Engineer: The target is a STAS domain-containing protein from Streptomyces.

Target sequence: MTTHPHHLQLTTVDTQDSVRIEAHGNLDHDSAGLLLNEVTAQLAARPAMTDLHLHFTDLGTVDSMGLSTLLMIGRRANAAGVQLHLDDRPTRLDRLLRLTGTLDHLTAPPR

Starting minibinder: QEEEEEEGELLRELESIFRYILERLARKYGIDESMIRKLLRRAIKKLKKRNVSDEAKAFRAFADILEELLEIFFAAEEAQ

Computed backbone of the complex, before any changes:
């Protein structure tokens, strides 16, 4: 029996052409796959999607795997023609994105 | 052939992201350009050694190397 992994809970709300995923908990080595898998599934299930909103209203820790996973999500959203939005960023996520300069990269319009 | 081109593009993308991040950190902390080139060279060498043949492995390797780099700068920031 394994110990409980880091908590990451995802709530997905969809509309006609937009999907919002709310993330609560930690985005790290133990949980990053959960977010990536949900994003990938939503992109595949909704080919008419134009906007993907990731809401981080109660995000605990974020490490380098979390950032790398966001970069991968951005790449997949771009390939699907989907505009990625990083909403309700808590201070530690916002600081990491600003320090590395990756926010503009992640939220650039898709090609 | 096409797969080799895609792997080369992914590696170049990750290298440019490393360069971008390191240059921004250097400006923030006033780090010498010679040191930034050294850090970047080390990061790229480690990335190439990880044999990043698919996207998931590439981003895992990127994350490991980035964590090492960020710990240097975050530790410096906390010490202030």
């Amino acid at each position: 029996m394994t110990t409980h992994p880091h908590h990451l809970q995802l709530t997905t709300v969809d509309t006609q052409d937009s999907v919002r995923i709310e993330a609560h908990g930690n985005l790290d080595h133990d949980s990053a796959g959960l977010l990536l898998n949900e994003v990938t599934a939503q992109l595949a299930a909704r080919p008419a999607m134009t906007d993907l909103h990731l809401h981080f209203t109660d995000l605990g820790t974020v490490d380098s795997m979390g950032l790398s996973t966001l970069l991968m999500i951005g790449r997949r959203a771009n390939a699907a023609g989907v505009q990625l939005h990083l909403d309700d960023r808590p201070t530690r996520l916002d600081r990491l994105l600003r320090l590395t300069g990756t926010l503009d990269h992640l939220t650039a319009p898709p090609r | 052939q096409e797969e080799e081109e895609e792997e080369g593009e992914l590696l170049r993308e990750l290298e440019s992201i490393f360069r971008y991040i390191l240059e921004r950190l250097a400006r923030k902390y006033g780090i010498d350009e010679s040191m930034i080139r050294k850090l970047l060279r080390r990061a790229i060498k480690k990335l190439k050694k990880r044999n990043v043949s698919d996207e998931a492995k590439a981003f895992r390797a990127f994350a490991d190397i980035l964590e090492e780099l960020l710990e240097i700068f975050f530790a410096a920031e906390e010490a202030q």

Analyst: All structures and binding effects here come from prediction, not measurement.

Engineer: What happens with methionine in place of the binder's Arg60 and histidine in place of Ala63?

Analyst: Arg60 lies against target His29 and Met65, while Ala63 meets Ser64 and Met65, with a backbone hydrogen bond to Ser64. The pair is predicted to destabilize the complex, leaving no reliable pose. Histidine may crowd a close approach, but either mutation could be responsible.

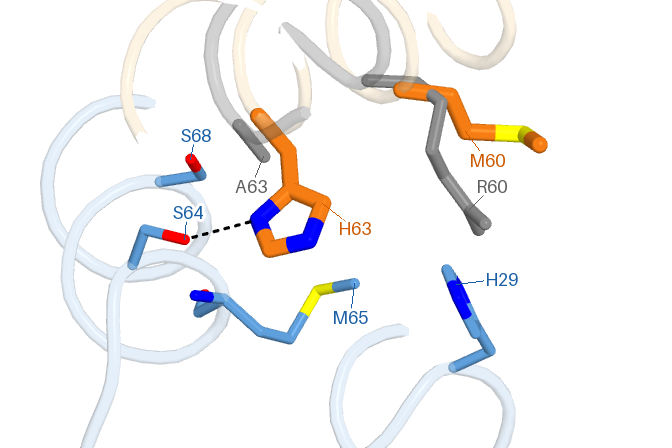
Methionine at 60 and histidine at 63 near target His29, Ser64 and Met65, with old side chains gray, new ones orange and target residues blue. In every panel, a dashed line is a polar contact in that particular model; the text follows the consensus of the predictions, so the two can differ.

Engineer: And isoleucine in place of Phe59, with arginine in place of Glu77?

Analyst: Phe59 rests against target Ser68, Leu71 and Met72, and Glu77 forms a salt bridge with target Arg95. The modelled interaction gets weaker and the binder's placement becomes uncertain. Losing the ring could matter, as could facing Arg95 with another positive charge.

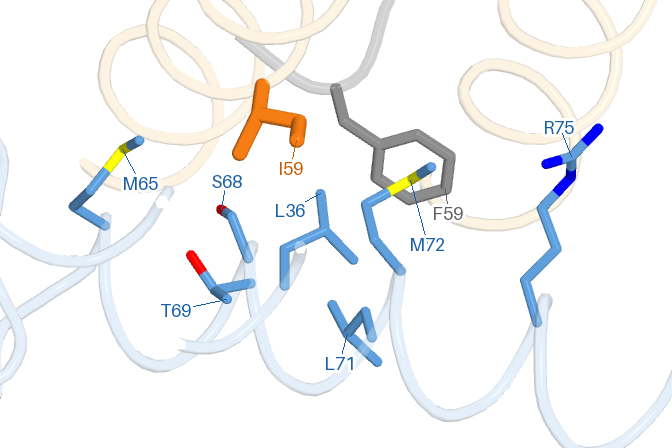
Isoleucine at 59 near target Ser68, Leu71 and Met72.

Engineer: What about tyrosine in place of Phe59 and arginine in place of Leu66?

Analyst: Phe59 has those same partners, and Leu66 touches target Leu67. This mutant is computed to be unfavorable, with no dependable binding arrangement. Both mutations bring polar groups to largely nonpolar contacts, a plausible cost for either.

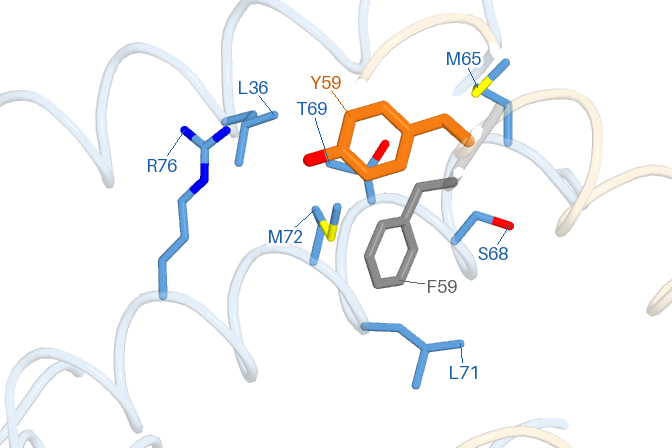
Tyrosine at 59 near target Ser68, Leu71 and Met72.

Engineer: Suppose we have tyrosine in place of Leu25 and aspartate in place of Phe62.

Analyst: Leu25 contacts target Leu99, and Phe62 contacts target Leu71. Together the mutations are predicted to destabilize the complex, and the pose is unresolved. A carboxylate beside leucine is probably costly, though tyrosine's bulk may contribute.

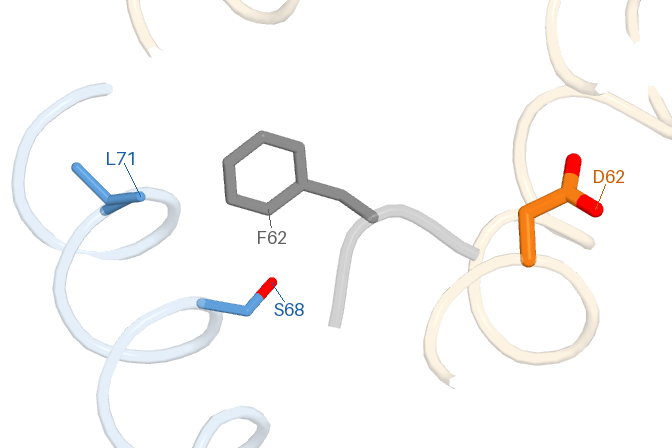
Aspartate at 62, overlaid on the earlier pose, near target Ser68 and Leu71.

Engineer: How does glutamine in place of Glu55 fare?

Analyst: Glu55 touches target Met72 and forms salt bridges with Arg75 and Arg76. The modelled interaction weakens, and no trustworthy pose emerges. Glutamine keeps roughly the same shape, so the missing negative charge is the likely cause.

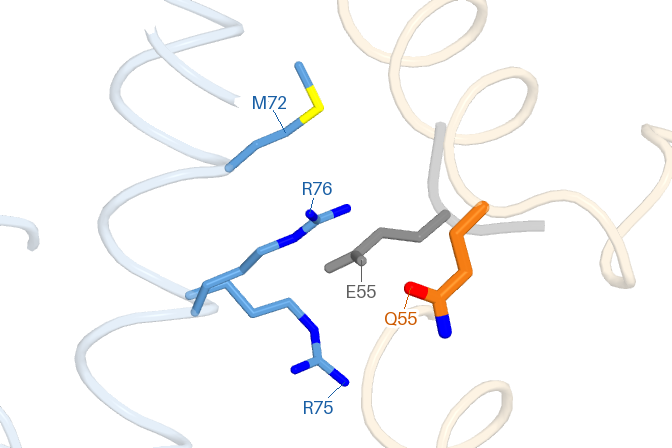
Glutamine at 55 near target Met72, Arg75 and Arg76.

Engineer: And arginine in place of Leu10?

Analyst: Leu10 only grazes target Arg75. The mutation is computed to be unfavorable, leaving the docking in doubt. The new arginine may repel Arg75 or compete for the binder glutamates, Glu13 and Glu55, that pair with it.

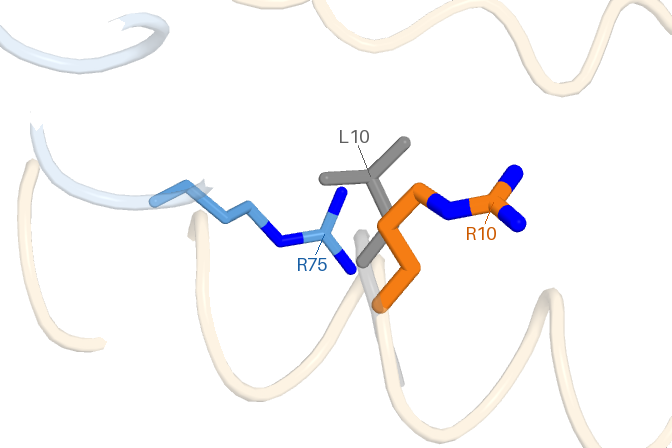
Arginine at 10, overlaid on the earlier pose, near target Arg75.

Engineer: What does asparagine in place of Asp64 do?

Analyst: The binder's Asp64 has no lasting contact with the target. The mutation is predicted to stabilize the complex, making this the best design so far. Asparagine makes no steady contact either, and Phe59 loses its packing against target Ser68, so the contacts don't explain the gain.

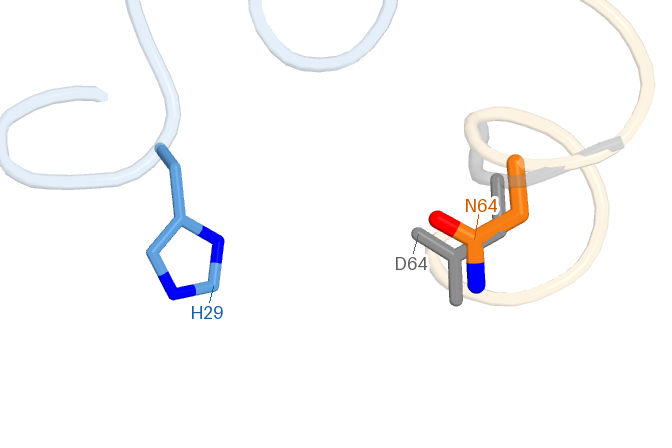
Asparagine at 64 near target His29.

Engineer: With Asn64 kept, what about alanine in place of Ile65?

Analyst: Ile65 also lacks a regular partner on the target. The modelled interaction gets much stronger, and Ala65 is carried forward. Alanine doesn't engage the target, but binder Leu70 now reaches target Ser64, while Arg60 leaves target Met65. A small, helix-favoring residue may let the third helix settle differently.

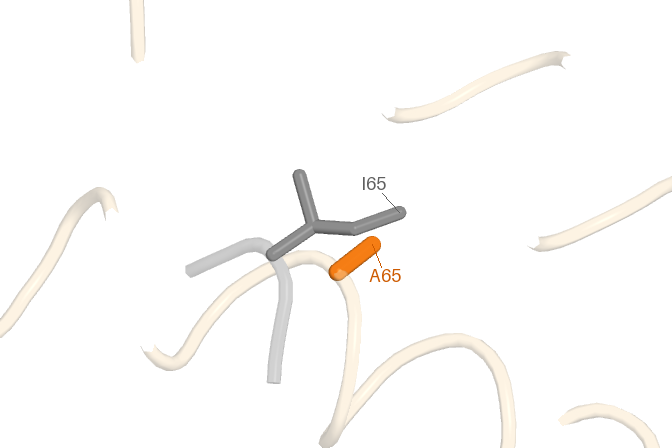
Alanine at 65, with no target residue close enough to draw.

Engineer: On that background, what about tryptophan in place of Phe59?

Analyst: Phe59 now lies against target Leu71, Met72 and Arg75, with a backbone hydrogen bond to Ser68. Tryptophan is computed to be unfavorable. It keeps the hydrogen bond and touches Ser68, Leu71 and Met72, but loses Arg75. The larger ring seems to fit less well.

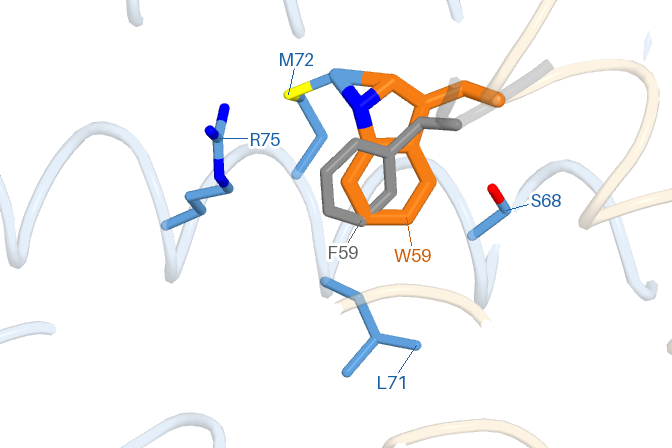
Tryptophan at 59 near target Ser68, Leu71, Met72 and Arg75.

Engineer: And leucine in place of Ile17, with glutamate in place of Ser34?

Analyst: Ile17 touches target His105, while Ser34, in the binder's second helix, has no steady target contact. The pair is predicted to stabilize the complex, and both join the best design so far. Leu17 keeps His105 and adds target Leu71, while Glu34 stays out of the interface. Binder Arg60 regains target Met65, and Leu70 gains target Leu67. Better nonpolar packing may explain it, but neither mutation can be credited alone.

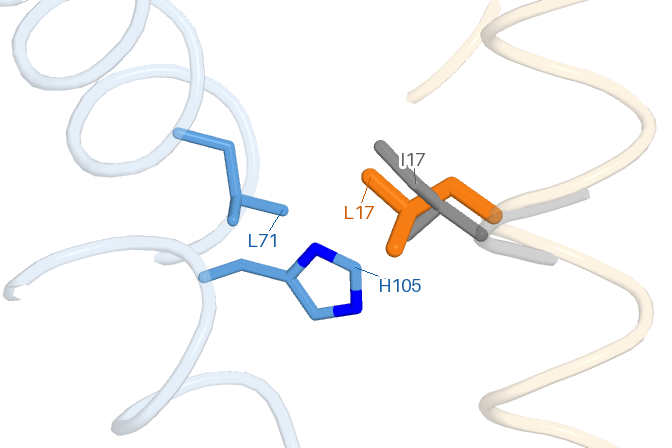
Leucine at 17 near target Leu71 and His105.

Engineer: From there, what happens with leucine in place of Arg24?

Analyst: Arg24 hydrogen-bonds to the backbone of target Arg98 and Leu99 and lies against Gly101. The modelled interaction gets much weaker. Leucine only brushes Leu99, Thr100 and Gly101, and contacts shift elsewhere. Its side chain cannot donate hydrogen bonds, which the backbone at the end of this target helix probably needs.

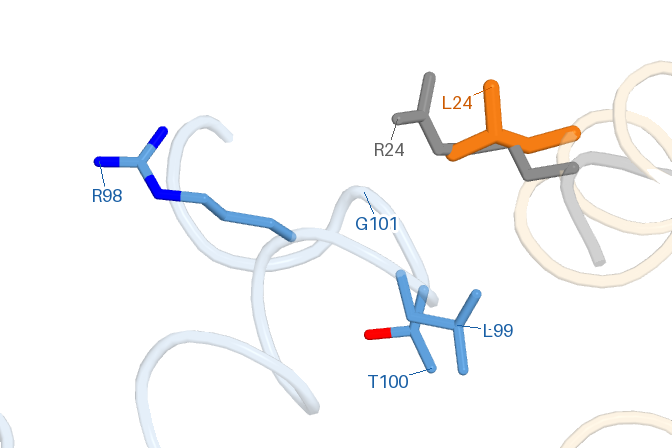
Leucine at 24 near target Arg98, Leu99, Thr100 and Gly101.

Engineer: What about isoleucine in place of Leu25?

Analyst: Leu25 sits against target Leu99 and Thr100. The computed effect is about neutral, so leucine stays. Isoleucine meets both only lightly, but binder Tyr29 gains contact with Leu99, which may compensate.

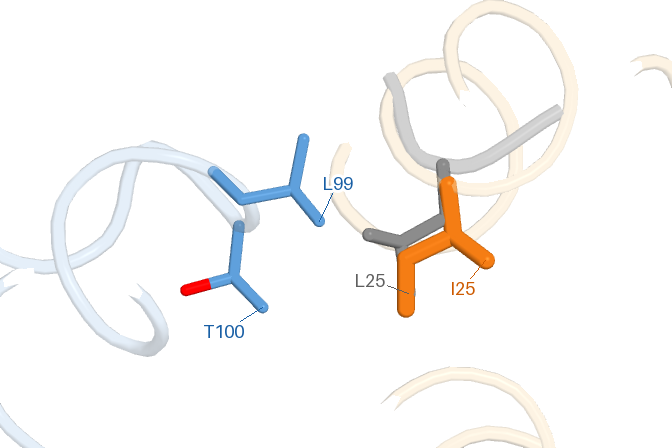
Isoleucine at 25 near target Leu99 and Thr100.

Engineer: And valine in place of Ile21?

Analyst: Ile21 nestles against target Thr100 and Thr102. Valine is predicted to destabilize the complex greatly, and the binder has no well-defined position. Being one carbon shorter, it may leave a gap in a snug contact.

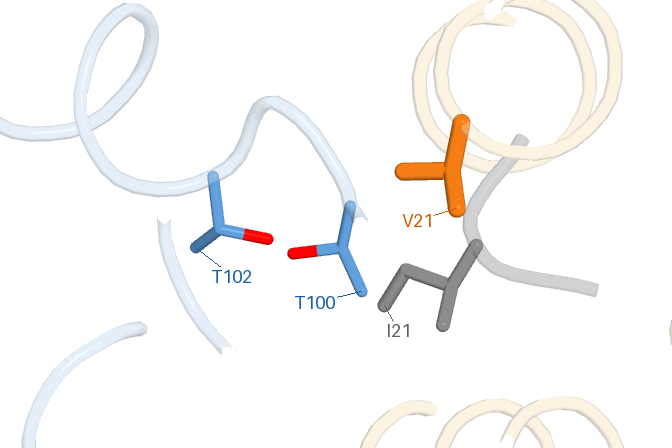
Valine at 21 near target Thr100 and Thr102.

Engineer: How about valine in place of Ala56?

Analyst: Ala56 makes slight contact with target Met72. The mutation is computed to be highly unfavorable. Valine skims Met72 and Arg76. Binder Tyr20 gains a hydrogen bond to the backbone of target Gly101, but Arg24 loses its bond to Leu99, and Phe62 and Leu70 lose target Ser68 and Leu67, respectively. The branched side chain may nudge the binder out of position.

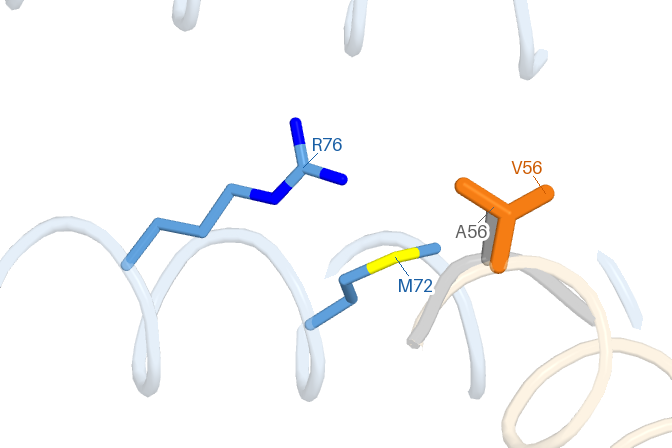
Valine at 56 near target Met72 and Arg76.

Engineer: What does leucine in place of Phe59 give?

Analyst: The ring spans target Leu71, Met72 and Arg75. With leucine, the modelled interaction weakens sharply and no credible pose remains. Hydrophobicity alone seems insufficient, and with tryptophan also falling short, the site appears to suit phenylalanine's size and flat shape.

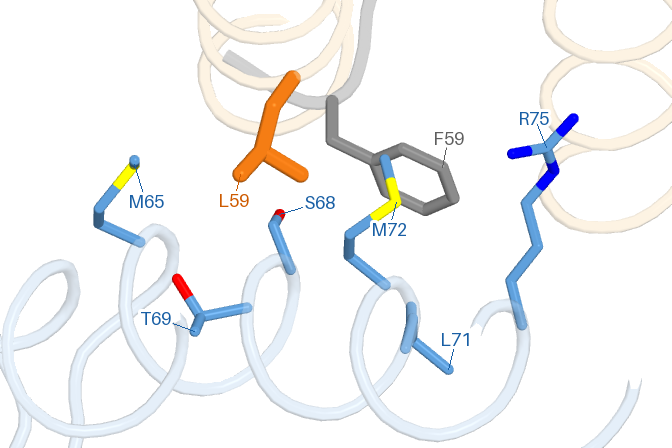
Leucine at 59 near target Leu71, Met72 and Arg75.

Engineer: And threonine in place of Ile21?

Analyst: Ile21 is the residue against target Thr100 and Thr102. Threonine is computed to be strongly unfavorable, with an uncertain pose. Like valine, it is shorter than isoleucine, so lost filling could explain both results, and its hydroxyl offers no apparent rescue.

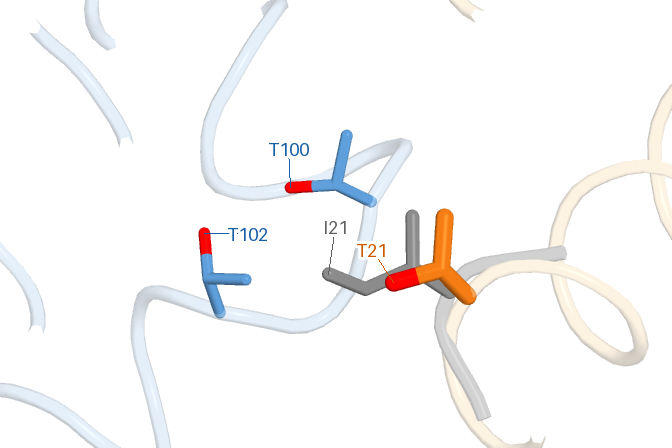
Threonine at 21, overlaid on the earlier pose, near target Thr100 and Thr102.

Engineer: What about leucine in place of Glu55?

Analyst: Glu55 still pairs with target Arg75 and Arg76 and touches Met72. Leucine is predicted to destabilize the complex severely, and the docking becomes unreliable. Since neither a polar nor a nonpolar neutral residue substitutes, the charge probably matters most.

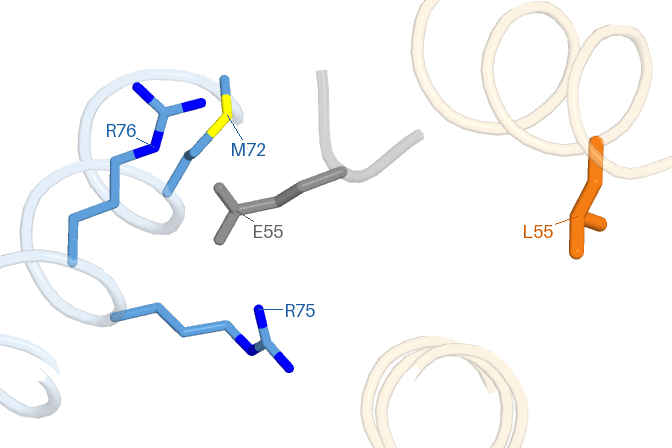
Leucine at 55, overlaid on the earlier pose, near target Met72, Arg75 and Arg76.

Engineer: And glycine in place of Glu67?

Analyst: Glu67 is now only in marginal contact with target Ser64. The modelled interaction gets weaker. Glycine still grazes Ser64, but contacts rearrange: binder Tyr20, Leu66 and Phe74 gain some, while Leu25, Phe62 and Leu70 lose some. Glycine's flexibility may loosen the third helix.

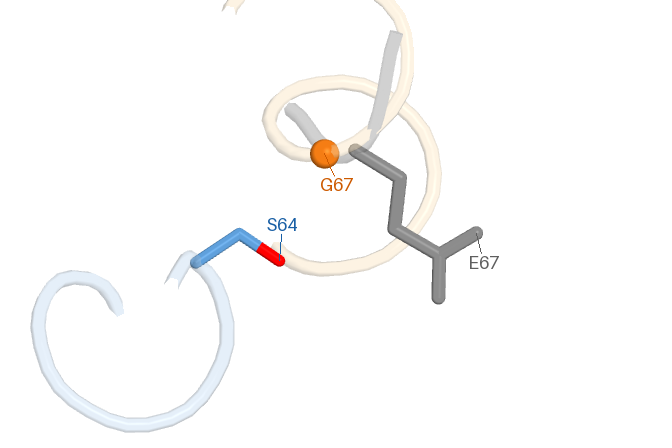
Glycine at 67 near target Ser64.

Engineer: What happens with phenylalanine in place of Arg24 and valine in place of Phe59?

Analyst: Arg24 bonds to the backbone of target Arg98 and Leu99, and Phe59 covers target Leu71, Met72 and Arg75. This mutant is computed to be very unfavorable, with no convincing pose. It removes both a hydrogen-bond donor and the ring at 59, consistent with the single leucine mutants, though their shares can't be separated.

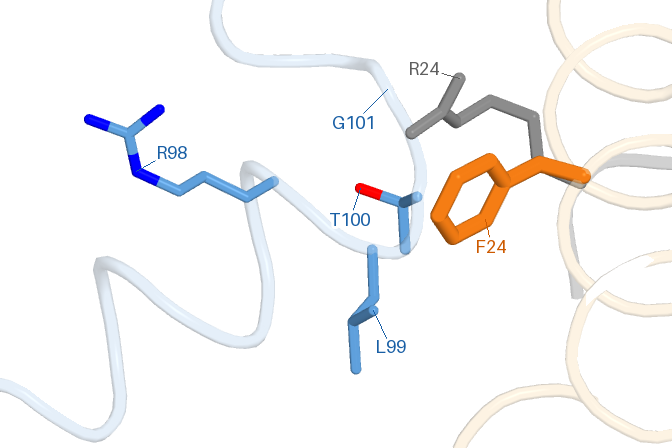
Phenylalanine at 24, overlaid on the earlier pose, near target Arg98, Leu99, Thr100 and Gly101.

Engineer: Which design is best overall?

Analyst: The one carrying Leu17, Glu34, Asn64 and Ala65. Its predicted interaction is far stronger than the starting design's, and its interface is modelled with confidence.

Final sequence: QEEEEEEGELLRELESLFRYILERLARKYGIDEEMIRKLLRRAIKKLKKRNVSDEAKAFRAFANALEELLEIFFAAEEAQ

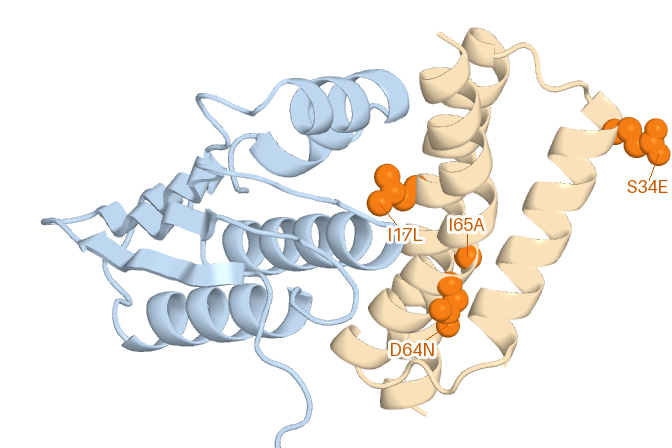
The whole final complex, with the target pale blue, the binder pale orange and side chains that differ from the start as orange spheres.

Engineer: What does this target want from a binder?

Analyst: The predictions favor a closely fitted nonpolar surface on the binder's first and third helices. Phenylalanine at 59 suits target Leu71, Met72 and Arg75, and isoleucine at 21 suits Thr100 and Thr102. Position 25 accepts leucine or isoleucine beside target Leu99. Binder Leu17, Phe62, Leu66, Leu70 and Phe73 extend this surface, though none is tested alone.

Around it, the predictions favor a negative charge at 55 for target Arg75 and Arg76, and arginine at 24 for the backbone of Arg98 and Leu99. Binder Glu13 and Glu77 add modelled salt bridges to target Arg75 and Arg95. Alanine is preferred at 56, and Asn64 and Ala65 help without steady target contact, so positions outside the interface deserve attention too.

The predictions disfavor neutralizing Glu55, putting arginine at 10 near target Arg75, making position 24 nonpolar, shortening Ile21, resizing Phe59, enlarging Ala56 to valine, and placing glycine at 67 within the helix.